The surface this binder covers is built mostly from loops, along with some helical residues, and it mixes hydrophobic side chains with charged groups and exposed backbone. It belongs to UbiX, a flavin prenyltransferase from Campylobacter mucosalis.

Here is our target: MKVVVAISGASGAMLGVKLVNELAKAHDTHVVVSNGAKEVLRLENKINIDEILKTPNVTIYDDSNLGAKISSGSFMSEAVFITPCSINTLGKIASGISDTLISRVGAVALKQRQKLILGVREMPFSTINLEQMSKLSAYGAIIAPPVLGYYADISNVDEMENFIIGKWLDAAGISNKIYKRWKEI

And here is the starting design, a 65-residue minibinder: SSLEAYLAAAVGSAEDAENFVRVMEKWRRQGNDDEARKLIRLIGIFFNLTDEQVAEAIRRFDAEQ

A model of the two together, with the target as the first chain:
């Protein structure tokens, strides 16, 4: 299936990269990385995103390329992830501003009633943030902030991250066994 | 513990701090101190801790047995 992953400039941008790598195993994965996300990855993880996403199933788009095919409702992706979703990106989508490829992909997903998973990342949330999330949830977006799970038989940090990524995949209806589920413990 | 008290103040939740420390202690007993330090760094990302707060939490983790 075709999927879109937008990685915006919020702490934990590496979770977006991990989601892309998981999706790319079996799916035609279209990726947009904001300039803010590139800076987060450089500061938090000391990596160059352009070097680590060169895989056969990944197509990377420039956030400034408003003419990209993924900006069109006719592209027909099965799911759109904005993970992590910065507060700036949340605000643009909630206000109908679509001046970047990421915000346009979000706007198109809402208009076309596509699955839109918003991994909103902020601590703490302001009232403005909560109102915007409530509005977008009412419009059909799935608000799925990354939350650290520390239950059960977690053996390492990768398993904690896999829980978050697995929840995003579940929200999109994408089958996976990346984390231990209820009744499997 | 000194680490648990520090994390409780830093993350703003005694319950979260207790749960995180329980995981770190479990991994320490399994000989997996490096994973515990990685978790402290991940907590720093998720709870907006400064580099100094992360370093202090690591120092307290390293000082406990």
């Amino acid at each position: 299936m075709k999927v879109v992953v937008a990685i915006s400039g919020a702490s934990g941008a590496m979770l977006g990269v991990k989601l892309v790598n998981e999706l790319a195993k079996a799916h035609d994965t279209h990726v947009v990385v904001s300039n803010g996300a590139k800076e987060v990855l450089r500061l938090e993880n000391k990596i160059n995103i352009d070097e680590i996403l060169k895989t056969p199933n990944v197509t990377i788009y420039d956030d400034s390329n408003l003419g990209a095919k993924i900006s069109s409702g006719s592209f027909m992706s099965e799911a759109v992830f904005i993970t992590p979703c910065s507060i700036n990106t949340l605000g643009k989508i909630a206000s109908g501003i679509s001046d970047t490829l990421i915000s346009r992909v979000g706007a198109v997903a809402l208009k076309q009633r596509q699955k839109l998973i918003l991994g909103v990342r902020e601590m703490p949330f302001s009232t403005i943030n909560l109102e915007q999330m409530s509005k977008l949830s009412a419009y059909g977006a799935i608000i799925a902030p990354p939350v650290l799970g520390y239950y059960a038989d977690i053996s390492n940090v990768d398993e904690m991250e896999n829980f978050i990524i697995g929840k995003w995949l579940d929200a999109a209806g994408i089958s996976n066994k990346i984390y231990k589920r209820w009744k499997e413990i | 513990s000194s680490l648990e008290a520090y994390l409780a103040a830093a993350v703003g939740s005694a319950e979260d701090a207790e749960n995180f420390v329980r995981v770190m202690e479990k991994w320490r007993r399994q000989g997996n101190d490096d994973e515990a330090r990685k978790l402290i760094r991940l907590i720093g990302i998720f709870f907006n801790l400064t580099d100094e707060q992360v370093a202090e939490a690591i120092r307290r983790f390293d000082a406990e047995q």

Nothing has been measured in an assay; every structure and every effect on binding is a model's prediction. Each variant makes several substitutions in the working design, our best binder so far, so we never see one acting alone.

## Variant 1

We begin in the binder's third helix with K38L, L39F and F46M. The starting design has no reliable placement on the target, so we cannot say what its residues touch. Against that working design, the predicted advantage stays with the start. The variant's placement is just as uncertain.

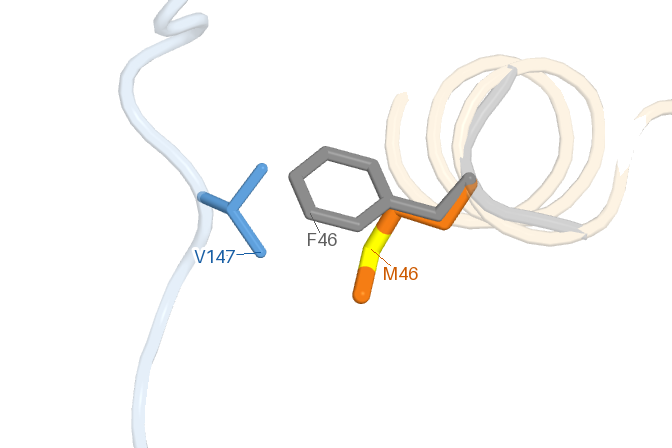
F46M near target V147, with the old binder laid onto the new pose, the old side chain gray, the new orange and the target blue. The close-ups each come from a single predicted structure, whose polar contacts are dashed; the text counts only contacts that most of the models share.

## Variant 2

In the same helix, E35Q removes a charge and I45F adds a ring. The prediction comes back worse than for the working design, with no dependable contacts to tell us why.

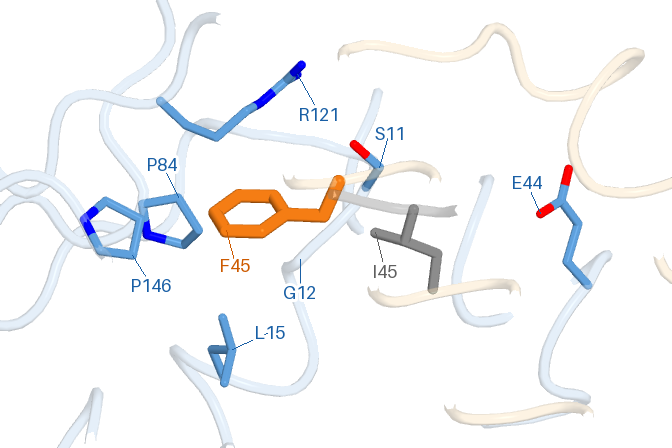
I45F among target S11, G12, L15 and R121.

## Variant 3

Now L39A and F46G strip away hydrophobic bulk. According to the prediction, they make the binder worse at holding the target. Glycine can loosen a helix, but without a settled pose that is only a guess.

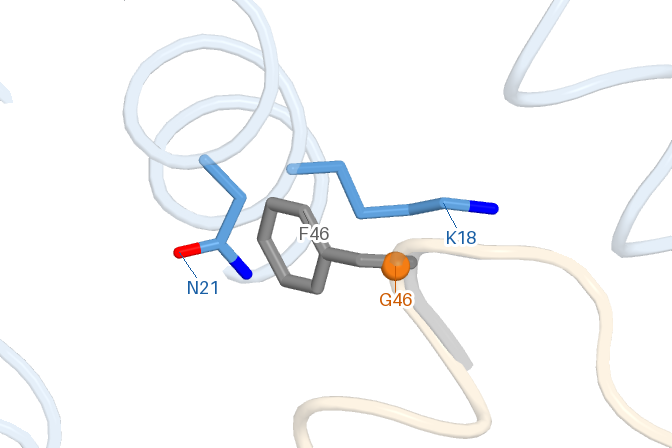
F46G near target K18 and N21, with the old binder laid onto the new pose.

## Variant 4

L39F and F46M return, this time with F47V at the end of the third helix. In modelled binding, the working design has the advantage. Again the interface is too uncertain to interpret.

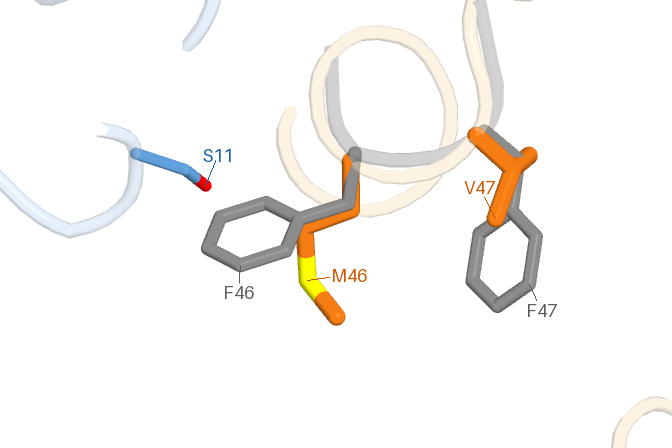
F46M and F47V near target S11, with the old binder laid onto the new pose.

## Variant 5

D16R reverses a charge in the second helix, and E35A removes one in the third. The computed result is worse than the working design's, and this less acidic binder still finds no definite seat.

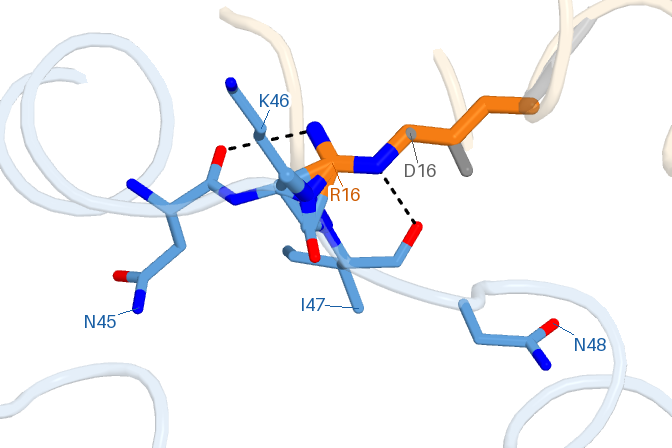
D16R near target N45, K46, I47 and N48, with the old binder laid onto the new pose.

## Variant 6

K38I and, in the loop after the third helix, N48E shift the charge the other way. The model predicts a poorer hold on the target, and offers no trustworthy structure to explain it.

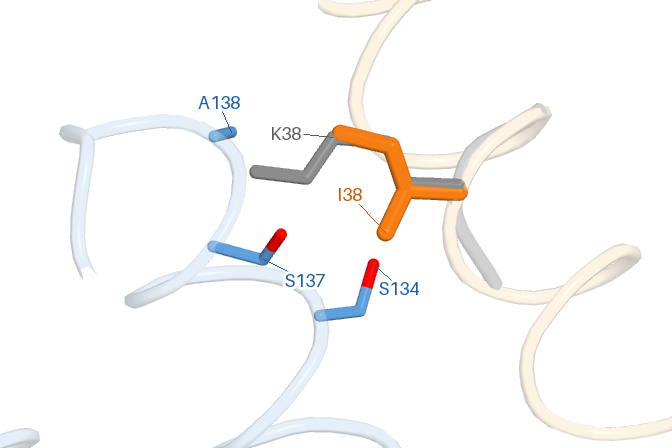
K38I near target S134, S137 and A138, with the old binder laid onto the new pose.

## Variant 7

N19Y and I45H put polar rings on the second and third helices. The predicted comparison favors the working design, which is still our starting sequence. Where those rings would land remains unclear.

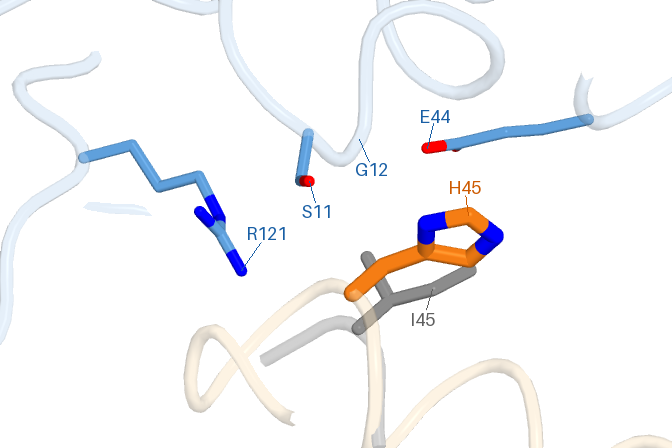
I45H among target S11, G12, E44 and R121.

## Variant 8

D16E lengthens an acidic side chain, and F46V trades a ring for a small branched group. The prediction comes back better, and this becomes our working design.

Now we have a pose to read. Binder V46 rests against target P146 and L148, while E16 makes no consistent contact. Valine plausibly fits this hydrophobic patch better than longer side chains do, and offers packing that glycine cannot, though D16E may also contribute.

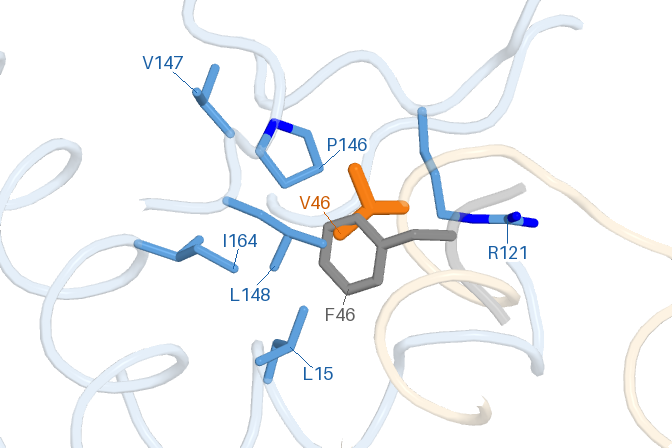
F46V among target P146, V147, L148 and I164.

## Variant 9

Next come I45N, F47M and N48Q. Binder I45 lies against target G12 and hydrogen-bonds through its backbone to R121. Binder F47 meets target M123, and binder N48 hydrogen-bonds to target R121 and E122.

According to the prediction, the substitutions weaken the binder's hold. The pose becomes uncertain, perhaps because both the hydrophobic packing and the hydrogen-bond geometry are disturbed.

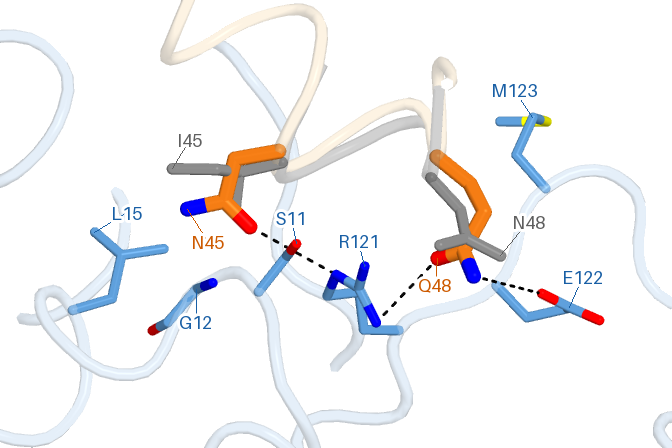
N48Q and I45N near target G12, R121, E122 and M123.

## Variant 10

L42F enlarges a leucine nestled among target L148, V157, M160 and E161, while N48R replaces the partner of target R121 and E122. In predicted binding, the working design wins by a wide margin.

No reliable pose remains. The ring may crowd the leucine's site, and the new arginine may repel target R121.

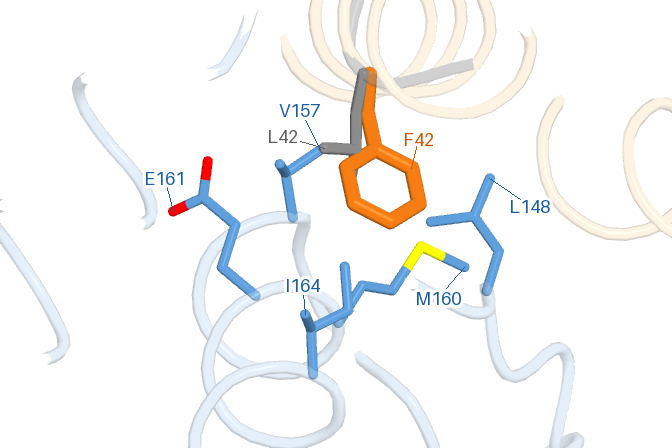
L42F laid onto the earlier pose, among target L148, V157, M160 and E161.

## Variant 11

Consider L39A, V46A and F47R. The old side chains touch, respectively, target M160, the P146 and L148 patch, and M123. The computed result is far worse than the working design's.

The model cannot place this variant with confidence. The alanines probably leave hydrophobic surface uncovered, and a charged arginine seems a poor replacement for a ring beside methionine.

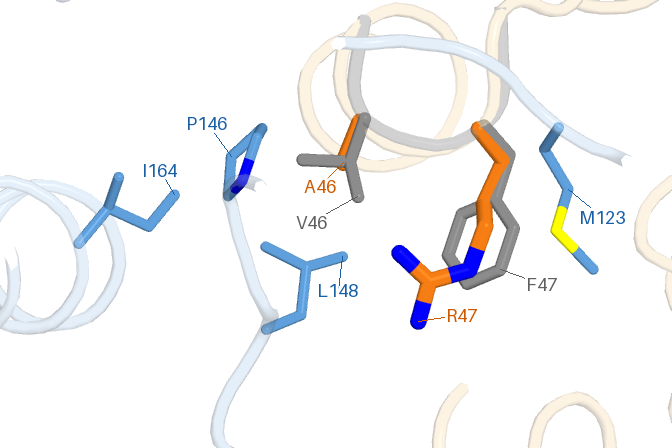
V46A and F47R laid onto the earlier pose, near target M123, P146 and L148.

## Variant 12

Here we have F20M and V23Y in the second helix, plus E35Y. Binder F20 contacts target L148, and V23 grazes target Y150 and M160. Binder E35 lies against target N156 and V157, hydrogen-bonding to the latter's backbone.

The model predicts a much poorer hold and gives no clear pose. The tyrosines may be too bulky, and losing the glutamate may remove an anchor.

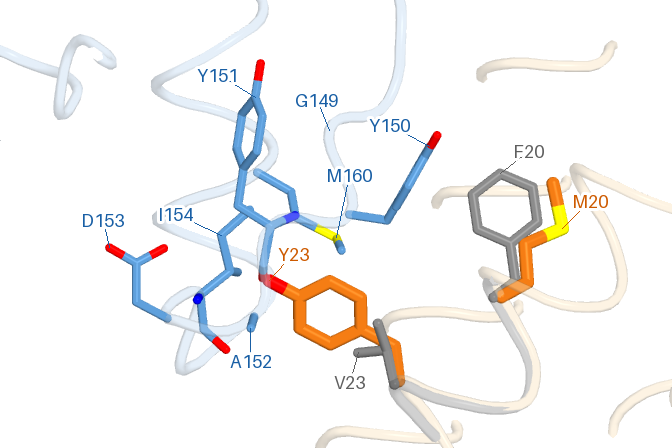
V23Y and F20M laid onto the earlier pose, near target Y150, I154 and M160.

## Variant 13

Now take K26V, W27A and I45M. In the second helix, K26 just brushes target D153, whereas W27 spreads across target I154 through V157 and M160. Binder I45, remember, sits on target G12.

The predicted advantage goes heavily to the working design, and the variant's placement is unresolved. Losing tryptophan's broad face is a plausible cause, although we cannot separate it from the other changes.

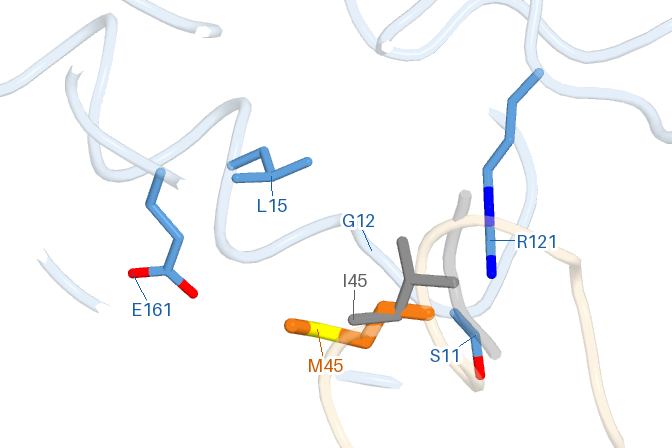
I45M among target S11, G12, L15 and R121.

## Variant 14

This one combines V11T, F20A and K26R. Binder V11, in the first helix, has no lasting contact, F20 leans on target L148, and K26 only skims target D153. The prediction comes back far better, so we carry all three substitutions forward.

Binder R26 now hydrogen-bonds to the backbone of target A152 and I154. Target Y150 packs with binder A20 and gains hydrogen bonds with binder E16 and, through its backbone, binder R22. In exchange, binder N19 loses its hydrogen bond to Y150, W27 its packing with target M160, and N48 its packing with target E122.

A reasonable inference is that alanine lets the second helix settle against the target loop, while arginine's long, forked side chain reaches the backbone carbonyls. T11 still makes no regular contact.

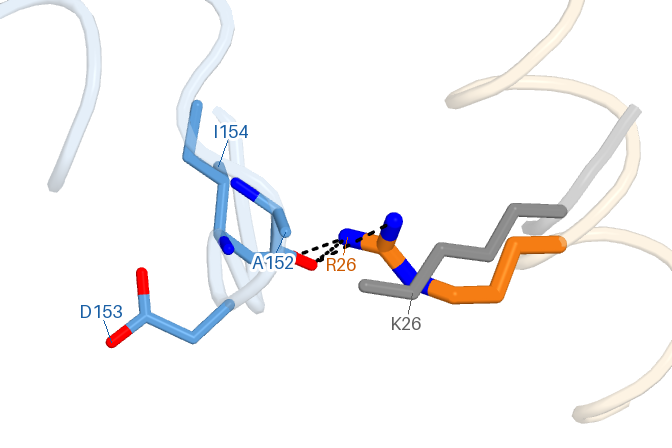
K26R beside target A152, D153 and I154.

## Variant 15

A20G removes the methyl group touching target Y150, and I45S shrinks the side chain on target G12. According to the prediction, the binder becomes far worse at holding the target.

Binder G20 scarcely reaches Y150, and R22 loses its bond to that tyrosine's backbone. The backbone of binder S45 bonds to target S11 instead of R121. Binder V23 picks up target Y150, and N48 adds contacts with target S11 and R121, but these apparently cannot repay the lost packing. Glycine may also destabilize the helix.

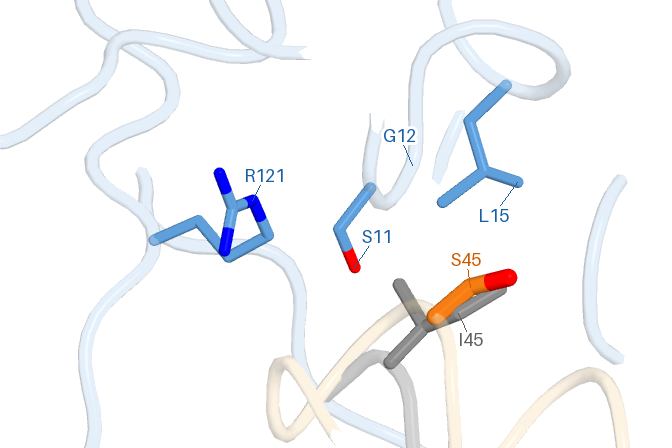
I45S among target S11, G12, L15 and R121.

## Variant 16

A20V, L42Y and I43W all add bulk. Binder A20 touches target Y150, L42 sits among target L148, V157 and E161, and I43 lightly contacts target L148 and Y150.

Modelled binding strongly favors the working design. The variant has no convincing pose, suggesting that this face has little room to spare.

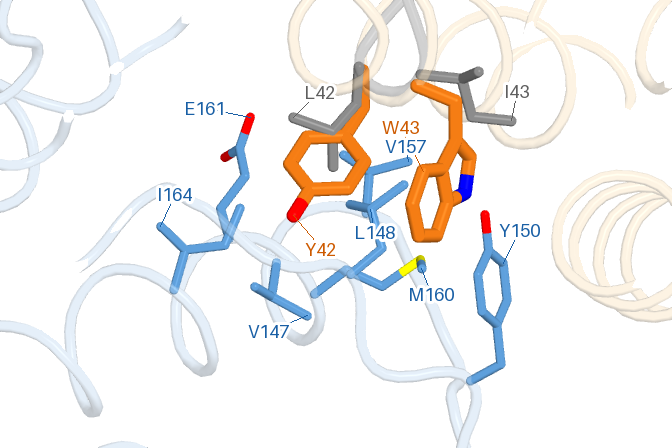
L42Y and I43W laid onto the earlier pose, near target L148, Y150, V157 and E161.

## Variant 17

E16I and R22L put hydrophobic side chains where the binder hydrogen-bonds to target Y150 and its backbone. The computed result is far worse than the working design's. The placement turns uncertain, probably because neither new side chain can make those bonds.

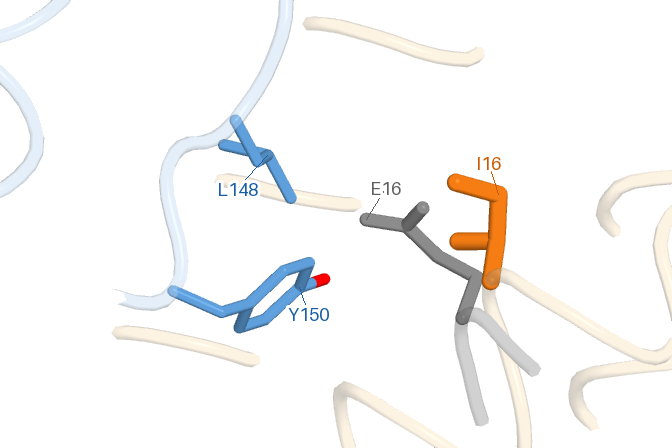
E16I near target L148 and Y150.

## What this target asks of a binder

Our best design is variant 14, carrying V11T, D16E, F20A, K26R and F46V. It is predicted to bind far better than the start, with a confidently modelled interface.

Here is its sequence: SSLEAYLAAATGSAEEAENAVRVMERWRRQGNDDEARKLIRLIGIVFNLTDEQVAEAIRRFDAEQ

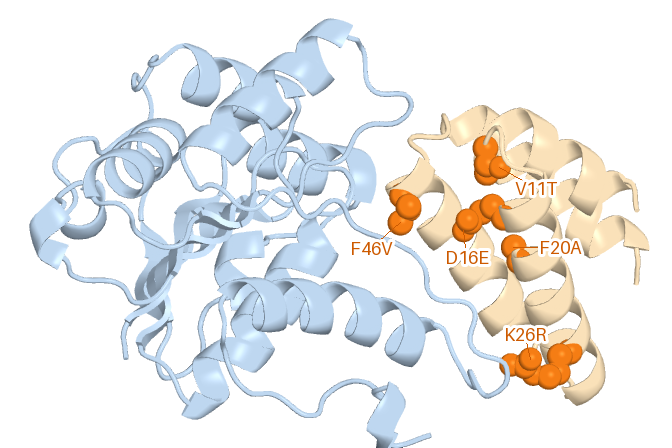
The final complex, with the target pale blue, the binder pale orange and side chains that differ from the start as orange spheres.

Along the binder's third helix, the predictions favor a hydrophobic ridge: L39 on target M160, L42 and a compact V46 on target L148, I45 on target G12, and F47 on target M123. Polar anchors flank it, with binder E35 bonding to the backbone of target V157, and binder N48 to target R121, E122 and the M123 backbone.

On the second helix, they favor a small alanine at position 20, which joins binder N19 and the hydrogen-bonding E16 and R22 around target Y150. They also favor an arginine at 26 for the target's loop backbone, and a broad tryptophan at 27 across target I154 through V157.

They disfavor extra bulk at binder positions 20 and 42, glycine in these helices, stripping the ridge or making it polar, and replacing hydrogen-bond partners with hydrophobic residues. Each of those lessons is inferred from substitutions made in combination.